A lone tryptophan sits on a strand near the N terminus of this target, a RelE/ParE family toxin from a type II toxin-antitoxin system of Enterobacterales. Just beyond it, a helix mixes hydrophobic side chains with positively charged ones.

The target sequence is: MTQILWTGRAVKDLRKLPADDQKAVREKVNAMQLYPDISSLDIKKLTDQDGQYRLRVKSYRVLFVFVNGEPLIVEIQRILRRSSSTY

The starting binder is an antibody Fv: VH: QVQLQQSGPRLVRPSQTLSLTCAISGDSVSSSSSSWSWIRQSPSRGLEWLGRTYYLSRWRDDYAVSVKSRITVNPDTSRNQFTLQLNSVTPEDTALYYCARGYFMYTDFGPPLDYWGQGTLVTVSS VL: QSALTQPASVSGSPGQSITISCTGTSSDFSDDAFVSWYQQHPDKAPKVLLYEESQRASGVSSRFSGSKSGNTASLTISGLQAEDQADYHCSSHLEGGRTVFGGGTKLTVL

Predicted starting complex, target first:
Amino acid sequence: MTQILWTGRAVKDLRKLPADDQKAVREKVNAMQLYPDISSLDIKKLTDQDGQYRLRVKSYRVLFVFVNGEPLIVEIQRILRRSSSTY
Amino acid sequence: QVQLQQSGPRLVRPSQTLSLTCAISGDSVSSSSSSWSWIRQSPSRGLEWLGRTYYLSRWRDDYAVSVKSRITVNPDTSRNQFTLQLNSVTPEDTALYYCARGYFMYTDFGPPLDYWGQGTLVTVSS
Amino acid sequence: QSALTQPASVSGSPGQSITISCTGTSSDFSDDAFVSWYQQHPDKAPKVLLYEESQRASGVSSRFSGSKSGNTASLTISGLQAEDQADYHCSSHLEGGRTVFGGGTKLTVL
Repeated sequence: MTQILWTGRAVKDLRKLPADDQKAVREKVNAMQLYPDISSLDIKKLTDQDGQYRLRVKSYRVLFVFVNGEPLIVEIQRILRRSSSTY
Repeated sequence: QVQLQQSGPRLVRPSQTLSLTCAISGDSVSSSSSSWSWIRQSPSRGLEWLGRTYYLSRWRDDYAVSVKSRITVNPDTSRNQFTLQLNSVTPEDTALYYCARGYFMYTDFGPPLDYWGQGTLVTVSS
Repeated sequence: QSALTQPASVSGSPGQSITISCTGTSSDFSDDAFVSWYQQHPDKAPKVLLYEESQRASGVSSRFSGSKSGNTASLTISGLQAEDQADYHCSSHLEGGRTVFGGGTKLTVL
């Protein structure tokens, strides 16, 4: 299975969220372990960010990259709140 | 549960290589959720992290700057253990040495250095 | 490699609260760093109490709490008990796996 790696910054971003939102983000991030079977997740590639992707969970954007390896690694880099002014 | 059992000599002469072994039960040294560290303790410097090894798609290591030129931490998957080698020791390397598991990858976040070995007092003298 | 700064000793009476400080540089407490606290009784290995500044390890009493502000982390022990008499160490866990420990604090329960 694909494995999940959290950066220290991403963990700190997560801890700032309300408890219910922390749980929701963790559940959606953990579902990425089923890669490539992740079509149910709201993921987009960020074309100007050198292989960075975004997973949407509620009002948050989870920024991640794939790290080559066996197994493949998803590295969670940031969790940002989407505001109405930042689409 | 996870247990770490240390072994190795207690007396090492200056300029020789200090070698210690940490045997793991209840986890795998190749677990991608864990890292495997060595720490030492002395009255003059307190606790001092020396380095770690871990498996994340490949074997990786990180070493403290103070010992980076002399240290190697090696995994042994066949025996489910990891070793410390510290070259060119001096009396300043006299310390109580610990191995410890670090918790590295999370579906549920956990503490770093959550299981420690029993400690091995190593004396470096002629 | 510099150590984090802790008081050498603190003391308190049973039932009181005490706080142990842990101060580092901005690089020791970078935005990516996590602070942990360890309890060490004589002739025993350290035992983790807190991680990520304030999260209790499994089985650790709620009498232990932690915080961090700027370059100072704090461990607070409320309802002090005789068995709390031990050495206490802070650590900062940095990006790239590097760990820096404090010098340790001896807690005496009078």

All structures and outcomes here come from computation rather than measurement. Binder residues carry H: or L: for the heavy or light chain and are numbered sequentially along each; target residues have no prefix. Each design is compared with the parent sequence, the best so far.

The first design combines H:Ser32Tyr, H:Thr107Glu and L:Ala33Trp. Beforehand, H:Ser32 grazes Gln3, H:Thr107 rests on Asn30 and hydrogen-bonds through its backbone to Arg26, and the L:Ala33 backbone bonds to Lys12. Predicted engagement of the target wanes sharply. No reliable pose emerges, so crowding by the larger side chains is only a guess, and the edits are dropped.

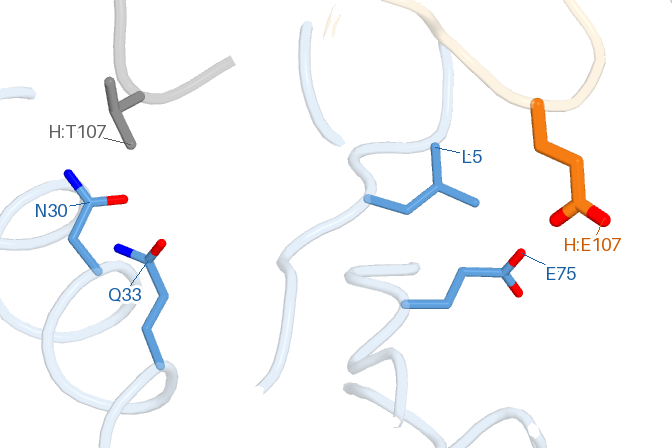
H:Thr107Glu is overlaid on the parent pose, with the old side chain gray, the new one orange, and target Leu5, Asn30, Gln33 and Glu75 blue. In every panel, a dashed line is a polar contact in that particular model; some don't hold up in repeat predictions, and the text doesn't count them.

Next come H:Ser57Trp, L:Ala33Ser and L:Phe34Leu. In CDR-H2, H:Ser57 touches Gly69 and bonds to the Pro71 backbone; in CDR-L1, L:Ala33 bonds to Lys12 and L:Phe34 covers Gly8, Val11 and Lys12. The edits are predicted to leave the binder better able to bind, and all enter the parent sequence. H:Trp57 lies against Glu70 and Pro71 and hydrogen-bonds to Glu70, whose backbone H:Arg60 now reaches. L:Ser33 keeps the backbone bond, while L:Leu34 retains Gly8 and Lys12. The broad indole may suit this target loop, though its effect is not isolated.

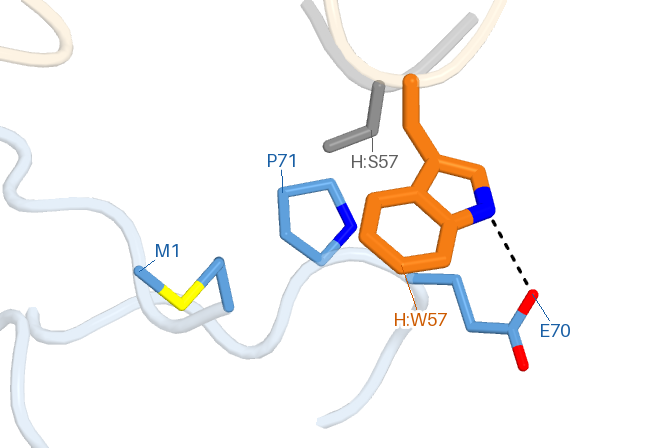
H:Ser57Trp appears in the new pose beside Met1, Glu70 and Pro71.

H:Phe109Arg replaces a CDR-H3 ring nestled among Trp6, Val11, Leu14 and Arg26, while L:Asp31Met replaces a residue that salt-bridges Arg9 and bonds through its backbone to Lys12. This variant's modelled engagement fades greatly, and it is discarded. The pose shifts, leaving H:Arg109 against Gly8 and L:Met31 only brushing its former partners. A positive charge probably fits poorly in a hydrophobic patch bordered by arginines.

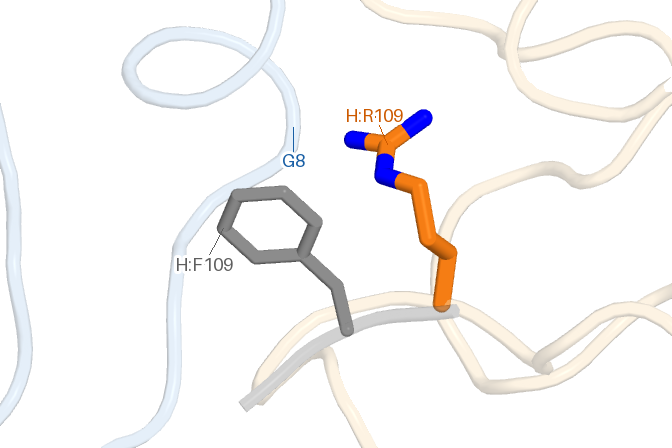
H:Phe109Arg is shown in the new pose with Gly8.

H:Trp57Ile and H:Phe109Leu replace the rings on Glu70 and Pro71 and on the Trp6 patch, respectively. Carrying both, the binder is predicted to bind far worse than the parent sequence, which stands. H:Ile57 touches Glu70, Pro71 and Ile73 but loses the hydrogen bond, and H:Leu109 no longer reaches Val11 or Leu14. Either loss could matter.

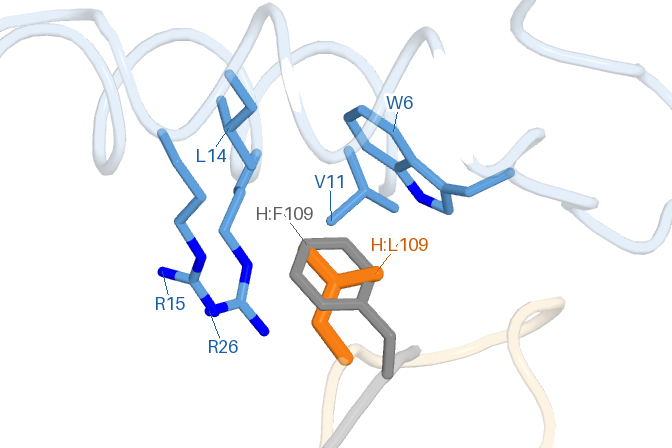
H:Phe109Leu faces Trp6, Val11, Leu14, Arg15 and Arg26.

The binder next receives H:Trp57Ser, H:Met105Arg and H:Asp108Val. H:Trp57 holds the Glu70 loop, H:Met105 pairs backbone to backbone with Trp6, and H:Asp108 salt-bridges Arg26. The computed outcome for binding is a steep decline, and the design is set aside. Losing the indole may contribute, but there is no dependable pose to check.

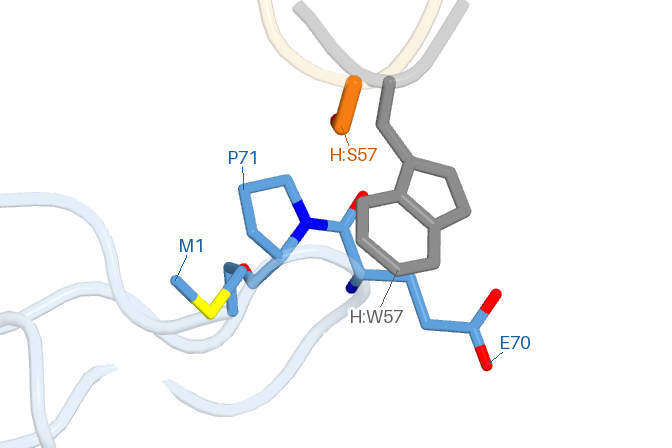
H:Trp57Ser is overlaid on the parent pose near Met1, Glu70 and Pro71.

Another design joins H:Thr107Asn, H:Phe109Met, L:Ser33Glu and L:Leu34Gln. H:Thr107 now rests on Gln33, H:Phe109 fills the Trp6 patch, L:Ser33 bonds to Lys12, and L:Leu34 covers Gly8 and Lys12. The set is predicted to be a major setback and is dropped. The binder cannot be placed with confidence, perhaps because it offers the helix less hydrophobic surface.

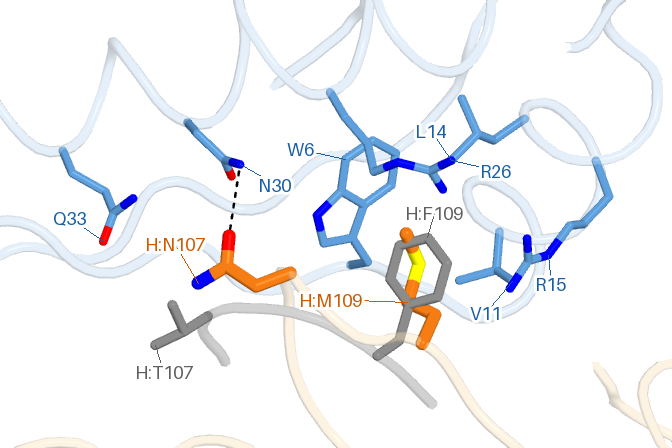
H:Phe109Met and H:Thr107Asn appear with Trp6, Val11, Leu14, Arg26 and Gln33.

H:Asp114Glu, L:Glu53Asp, L:Glu95Arg and L:Gly96Ser follow. Of the old residues, only L:Glu53 in CDR-L2 has a consistent partner, leaning on Lys12 and salt-bridging it. Predicted engagement intensifies, and this becomes the parent sequence. L:Asp53 keeps the bridge, and L:Arg95 in CDR-L3 forms a new one with Glu75; the other edited residues still make no lasting contact. Reversing a charge near a target acid is a plausible, though unisolated, source of the gain.

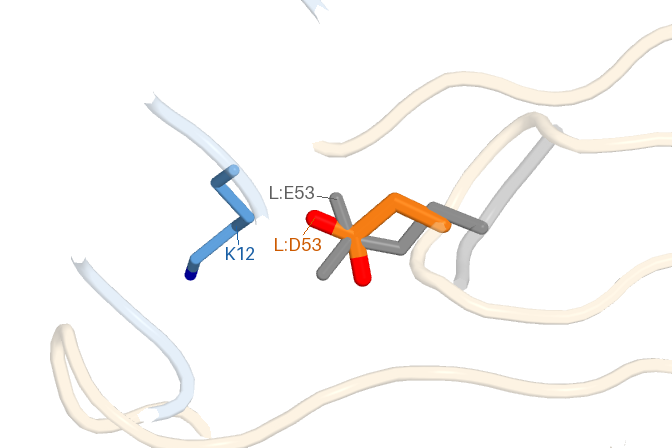
L:Glu53Asp is drawn beside Lys12.

H:Tyr106Ile replaces a ring lying over Thr7 and Gly8, and L:Asp31Gln neutralizes the acid paired with Arg9. The variant is expected to be less able to bind and is not kept. H:Ile106 merely skims Ile4 and Leu5, while L:Gln31 trades the salt bridge for a hydrogen bond and still holds Lys12. A branched side chain may cover the flat surface at a glycine less well than a ring does.

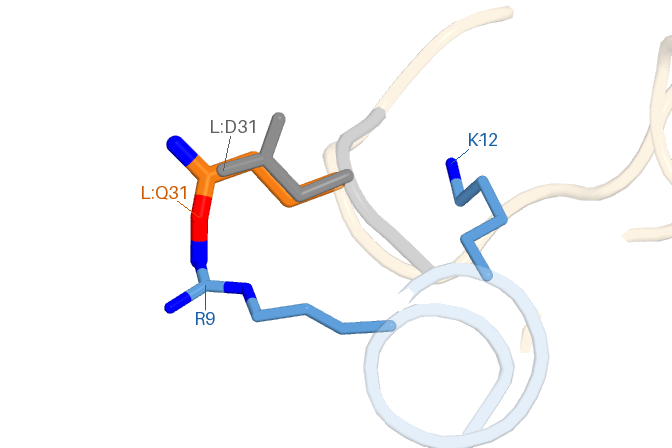
L:Asp31Gln is shown with Arg9 and Lys12.

Within CDR-H3, H:Tyr103Ser and H:Phe104Leu alter residues without regular target contact, and H:Thr107Lys alters one that grazes Ile4 and Trp6. The variant's predicted engagement fades, so the parent sequence stays. H:Lys107 lightly meets Arg26, Asn30 and Gln33, and H:Leu56 leaves Pro71. Repulsion from Arg26 is conceivable, but such faint contacts explain little.

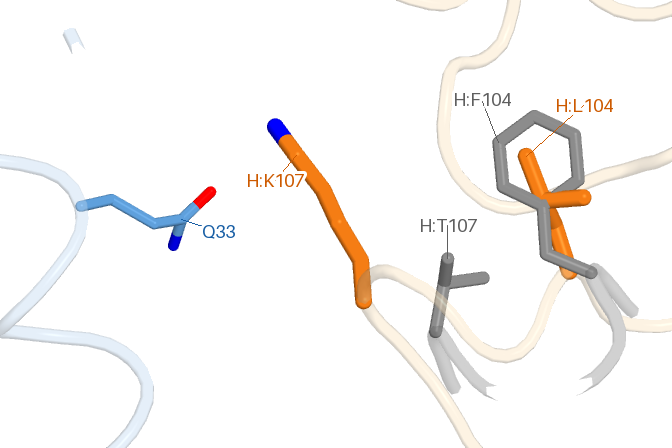
H:Thr107Lys and H:Phe104Leu appear in the new pose with Gln33.

H:Phe109Leu returns alongside H:Arg60Trp, L:Ser30Asp and L:Arg95Ser. Beforehand, H:Phe109 occupies its patch, H:Arg60 brushes Glu70 and Pro71, L:Ser30 brushes Lys12, and L:Arg95 pairs with Glu75. Carrying these edits, the binder is predicted to bind much like the parent sequence, which is retained. H:Leu109 reaches Trp6, Val11 and Arg26. The bridges to Glu75 and from L:Asp31 to Arg9 vanish, possibly offset by H:Leu56 and H:Trp57 settling onto Ile73. Leucine can evidently serve at H:109 in this setting, which casts suspicion on its earlier companion, H:Trp57Ile.

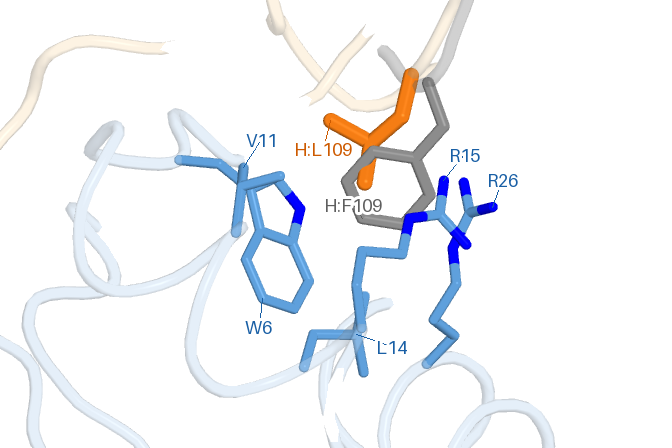
H:Phe109Leu sits among Trp6, Val11, Leu14, Arg15 and Arg26.

The binder then takes H:Phe104Leu and H:Asp108Val, at positions with no persistent target contact in the current parent. The computed outcome for binding is an improvement, and both are carried forward. Neither new side chain settles on the target. Elsewhere, H:Trp57 bonds to Gln3, H:Phe109 reaches Arg15, and L:Asp32 bonds to the Gly8 backbone, while some contacts with Glu70, Pro71 and Lys12 lapse. The effect may be indirect, through the shape of CDR-H3. Both edits appeared earlier in losing designs, so a group's result need not apply to each member.

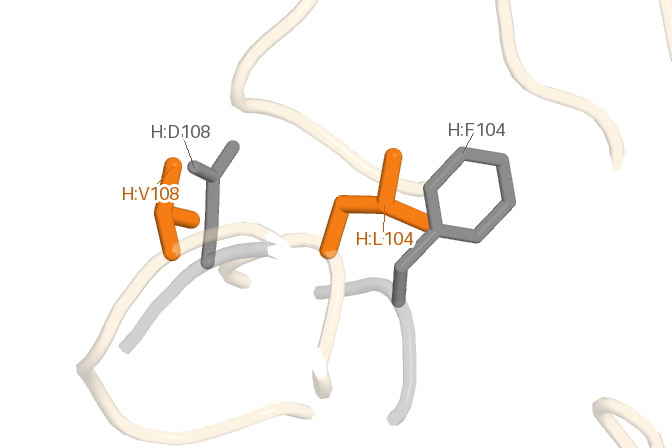
H:Asp108Val and H:Phe104Leu are shown with no target residue near enough to draw.

H:Gly110Tyr, L:Asp32Glu and L:Arg95Ile come together. H:Gly110 grazes Arg15, L:Asp32 bonds to the backbone of Gly8 and Arg9, and L:Arg95 touches Thr7 while bridging to Glu75. The combination is predicted to be a large setback and is discarded. No trustworthy pose results. Tyrosine may strain the loop, or the longer acid may overshoot its backbone partners.

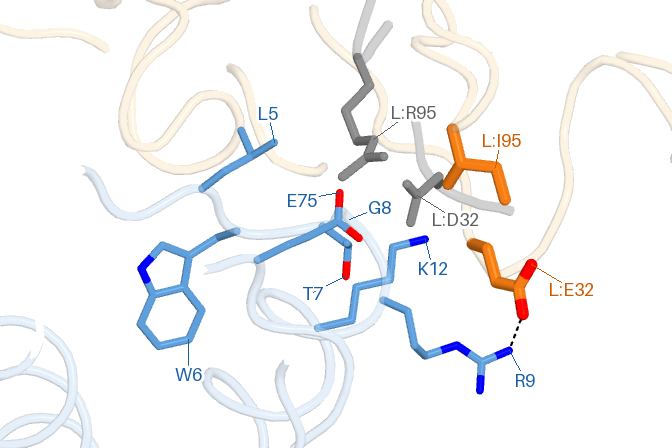
L:Asp32Glu and L:Arg95Ile appear with Thr7, Gly8, Arg9, Lys12 and Glu75.

L:Arg95Ile is also tried with H:Thr107Leu, H:Phe109Met and the framework edit L:Tyr51Trp. Besides the Glu75 bridge and the Trp6 patch, these involve the light contacts of H:Thr107 along Gln3 to Trp6 and of L:Tyr51 with Arg15. Modelled engagement wanes severely, and the parent sequence stands. Flexible methionine may replace the ring poorly, but the pose is too uncertain to assign a cause.

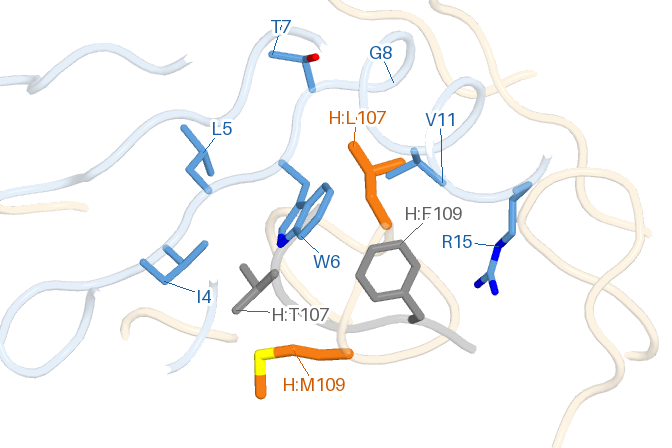
H:Phe109Met and H:Thr107Leu are drawn with Ile4 through Gly8, Val11 and Arg15.

The next edits are H:Tyr106Phe, H:Phe109Thr, L:Leu34Asn and L:Glu52Asp. H:Tyr106 lies along Trp6 to Gly8, H:Phe109 fills its patch, L:Leu34 covers Gly8, Val11 and Lys12, and L:Glu52 touches Val11 and salt-bridges Arg15. This variant is expected to be far less able to bind and is dropped. It has no convincing pose; smaller or more polar side chains plausibly leave Val11 poorly covered.

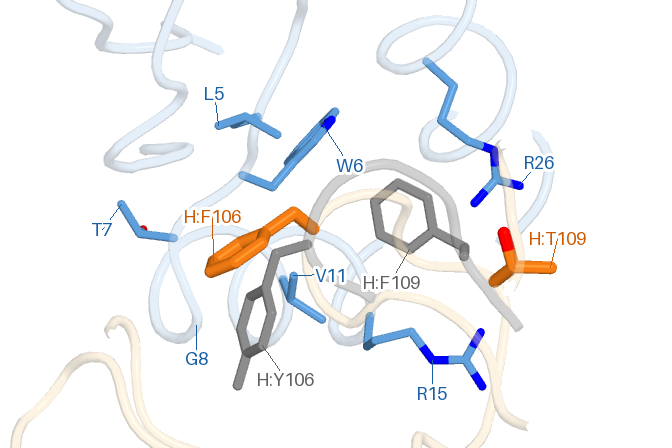
H:Tyr106Phe and H:Phe109Thr appear with Leu5 through Gly8, Val11, Arg15 and Arg26.

H:Thr107Leu, L:Asp32His and L:Glu52Ser alter the threonine skimming the Trp6 strand and the acids holding the Gly8 and Arg9 backbone and Arg15. The variant's computed engagement fades drastically, and it is not kept. Its new contacts cannot be read reliably, but removing acids opposite a basic helix probably costs electrostatic attraction.

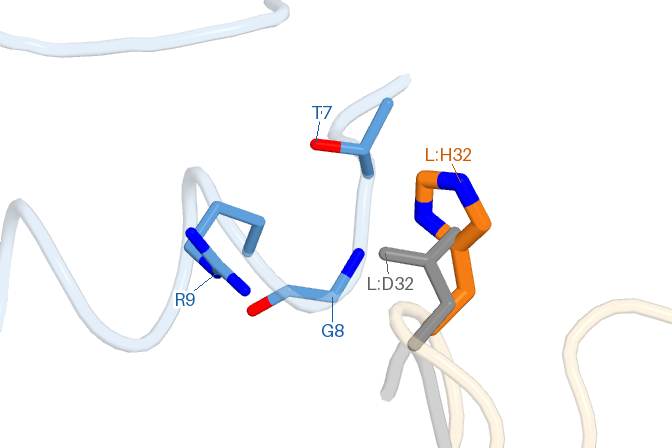
L:Asp32His is overlaid on the parent pose beside Thr7, Gly8 and Arg9.

H:Trp57Ile is then combined with H:Leu104Ile, H:Met105Phe and L:Asp53Glu. H:Trp57 bonds to Gln3 and rests on Pro71, L:Asp53 pairs with Lys12, and the other two lack stable partners. Carrying these edits, the binder is predicted to bind far worse than the parent sequence, which remains. H:Ile57 moves to Ile73 and L:Glu53 keeps the bridge, while L:Asp32 loses its bond to Gly8 and L:Arg95 leaves Thr7. Loss of the indole is again a reasonable suspect.

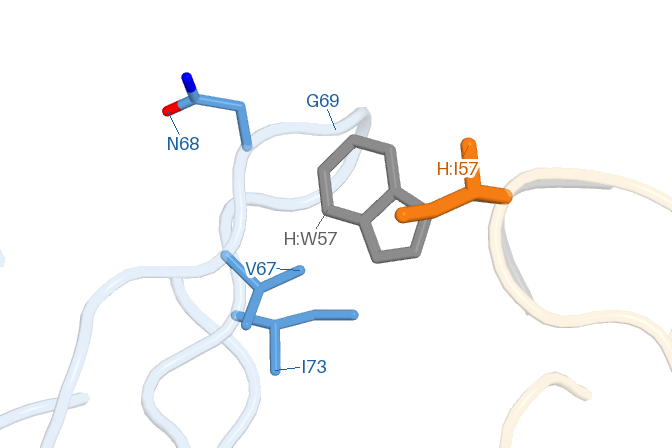
H:Trp57Ile appears in the new pose with Val67, Asn68, Gly69 and Ile73.

The best design overall carries H:Ser57Trp, H:Phe104Leu, H:Asp108Val, H:Asp114Glu, L:Ala33Ser, L:Phe34Leu, L:Glu53Asp, L:Glu95Arg and L:Gly96Ser. It is predicted to bind far better than the start, with a confidently modelled interface.

Its sequence is: VH: QVQLQQSGPRLVRPSQTLSLTCAISGDSVSSSSSSWSWIRQSPSRGLEWLGRTYYLWRWRDDYAVSVKSRITVNPDTSRNQFTLQLNSVTPEDTALYYCARGYLMYTVFGPPLEYWGQGTLVTVSS VL: QSALTQPASVSGSPGQSITISCTGTSSDFSDDSLVSWYQQHPDKAPKVLLYEDSQRASGVSSRFSGSKSGNTASLTISGLQAEDQADYHCSSHLRSGRTVFGGGTKLTVL

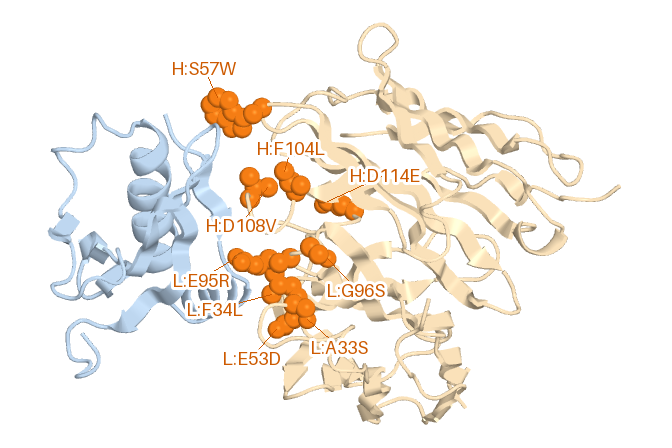
The final complex shows the target in pale blue and the binder in pale orange, with side chains changed from the start as orange spheres.

For this target, the predictions favor a sizeable hydrophobic residue at H:109 against Trp6, Val11 and Leu14, preferably phenylalanine, with leucine tolerated in one setting. They favor tyrosine at H:106 over Thr7 and Gly8, leucine at L:34 against the helix, and tryptophan at H:57, where it can both cover Pro71 and donate a hydrogen bond. Just off the interface, H:Leu104 and H:Val108 are favored as a pair.

Around this core, they favor complementary polar groups: L:Asp32 at the backbone of Gly8 and Arg9, L:Glu52 at Arg15, and L:Asp53 at Lys12. L:Arg95 suits Glu75, although one design loses that bridge without a net predicted cost. They disfavor designs that put charged or small polar residues at H:109, remove the H:57 indole, make L:34 polar, or strip the acids from L:32 and L:52. Because every design changes several residues, these preferences are inferences from combinations.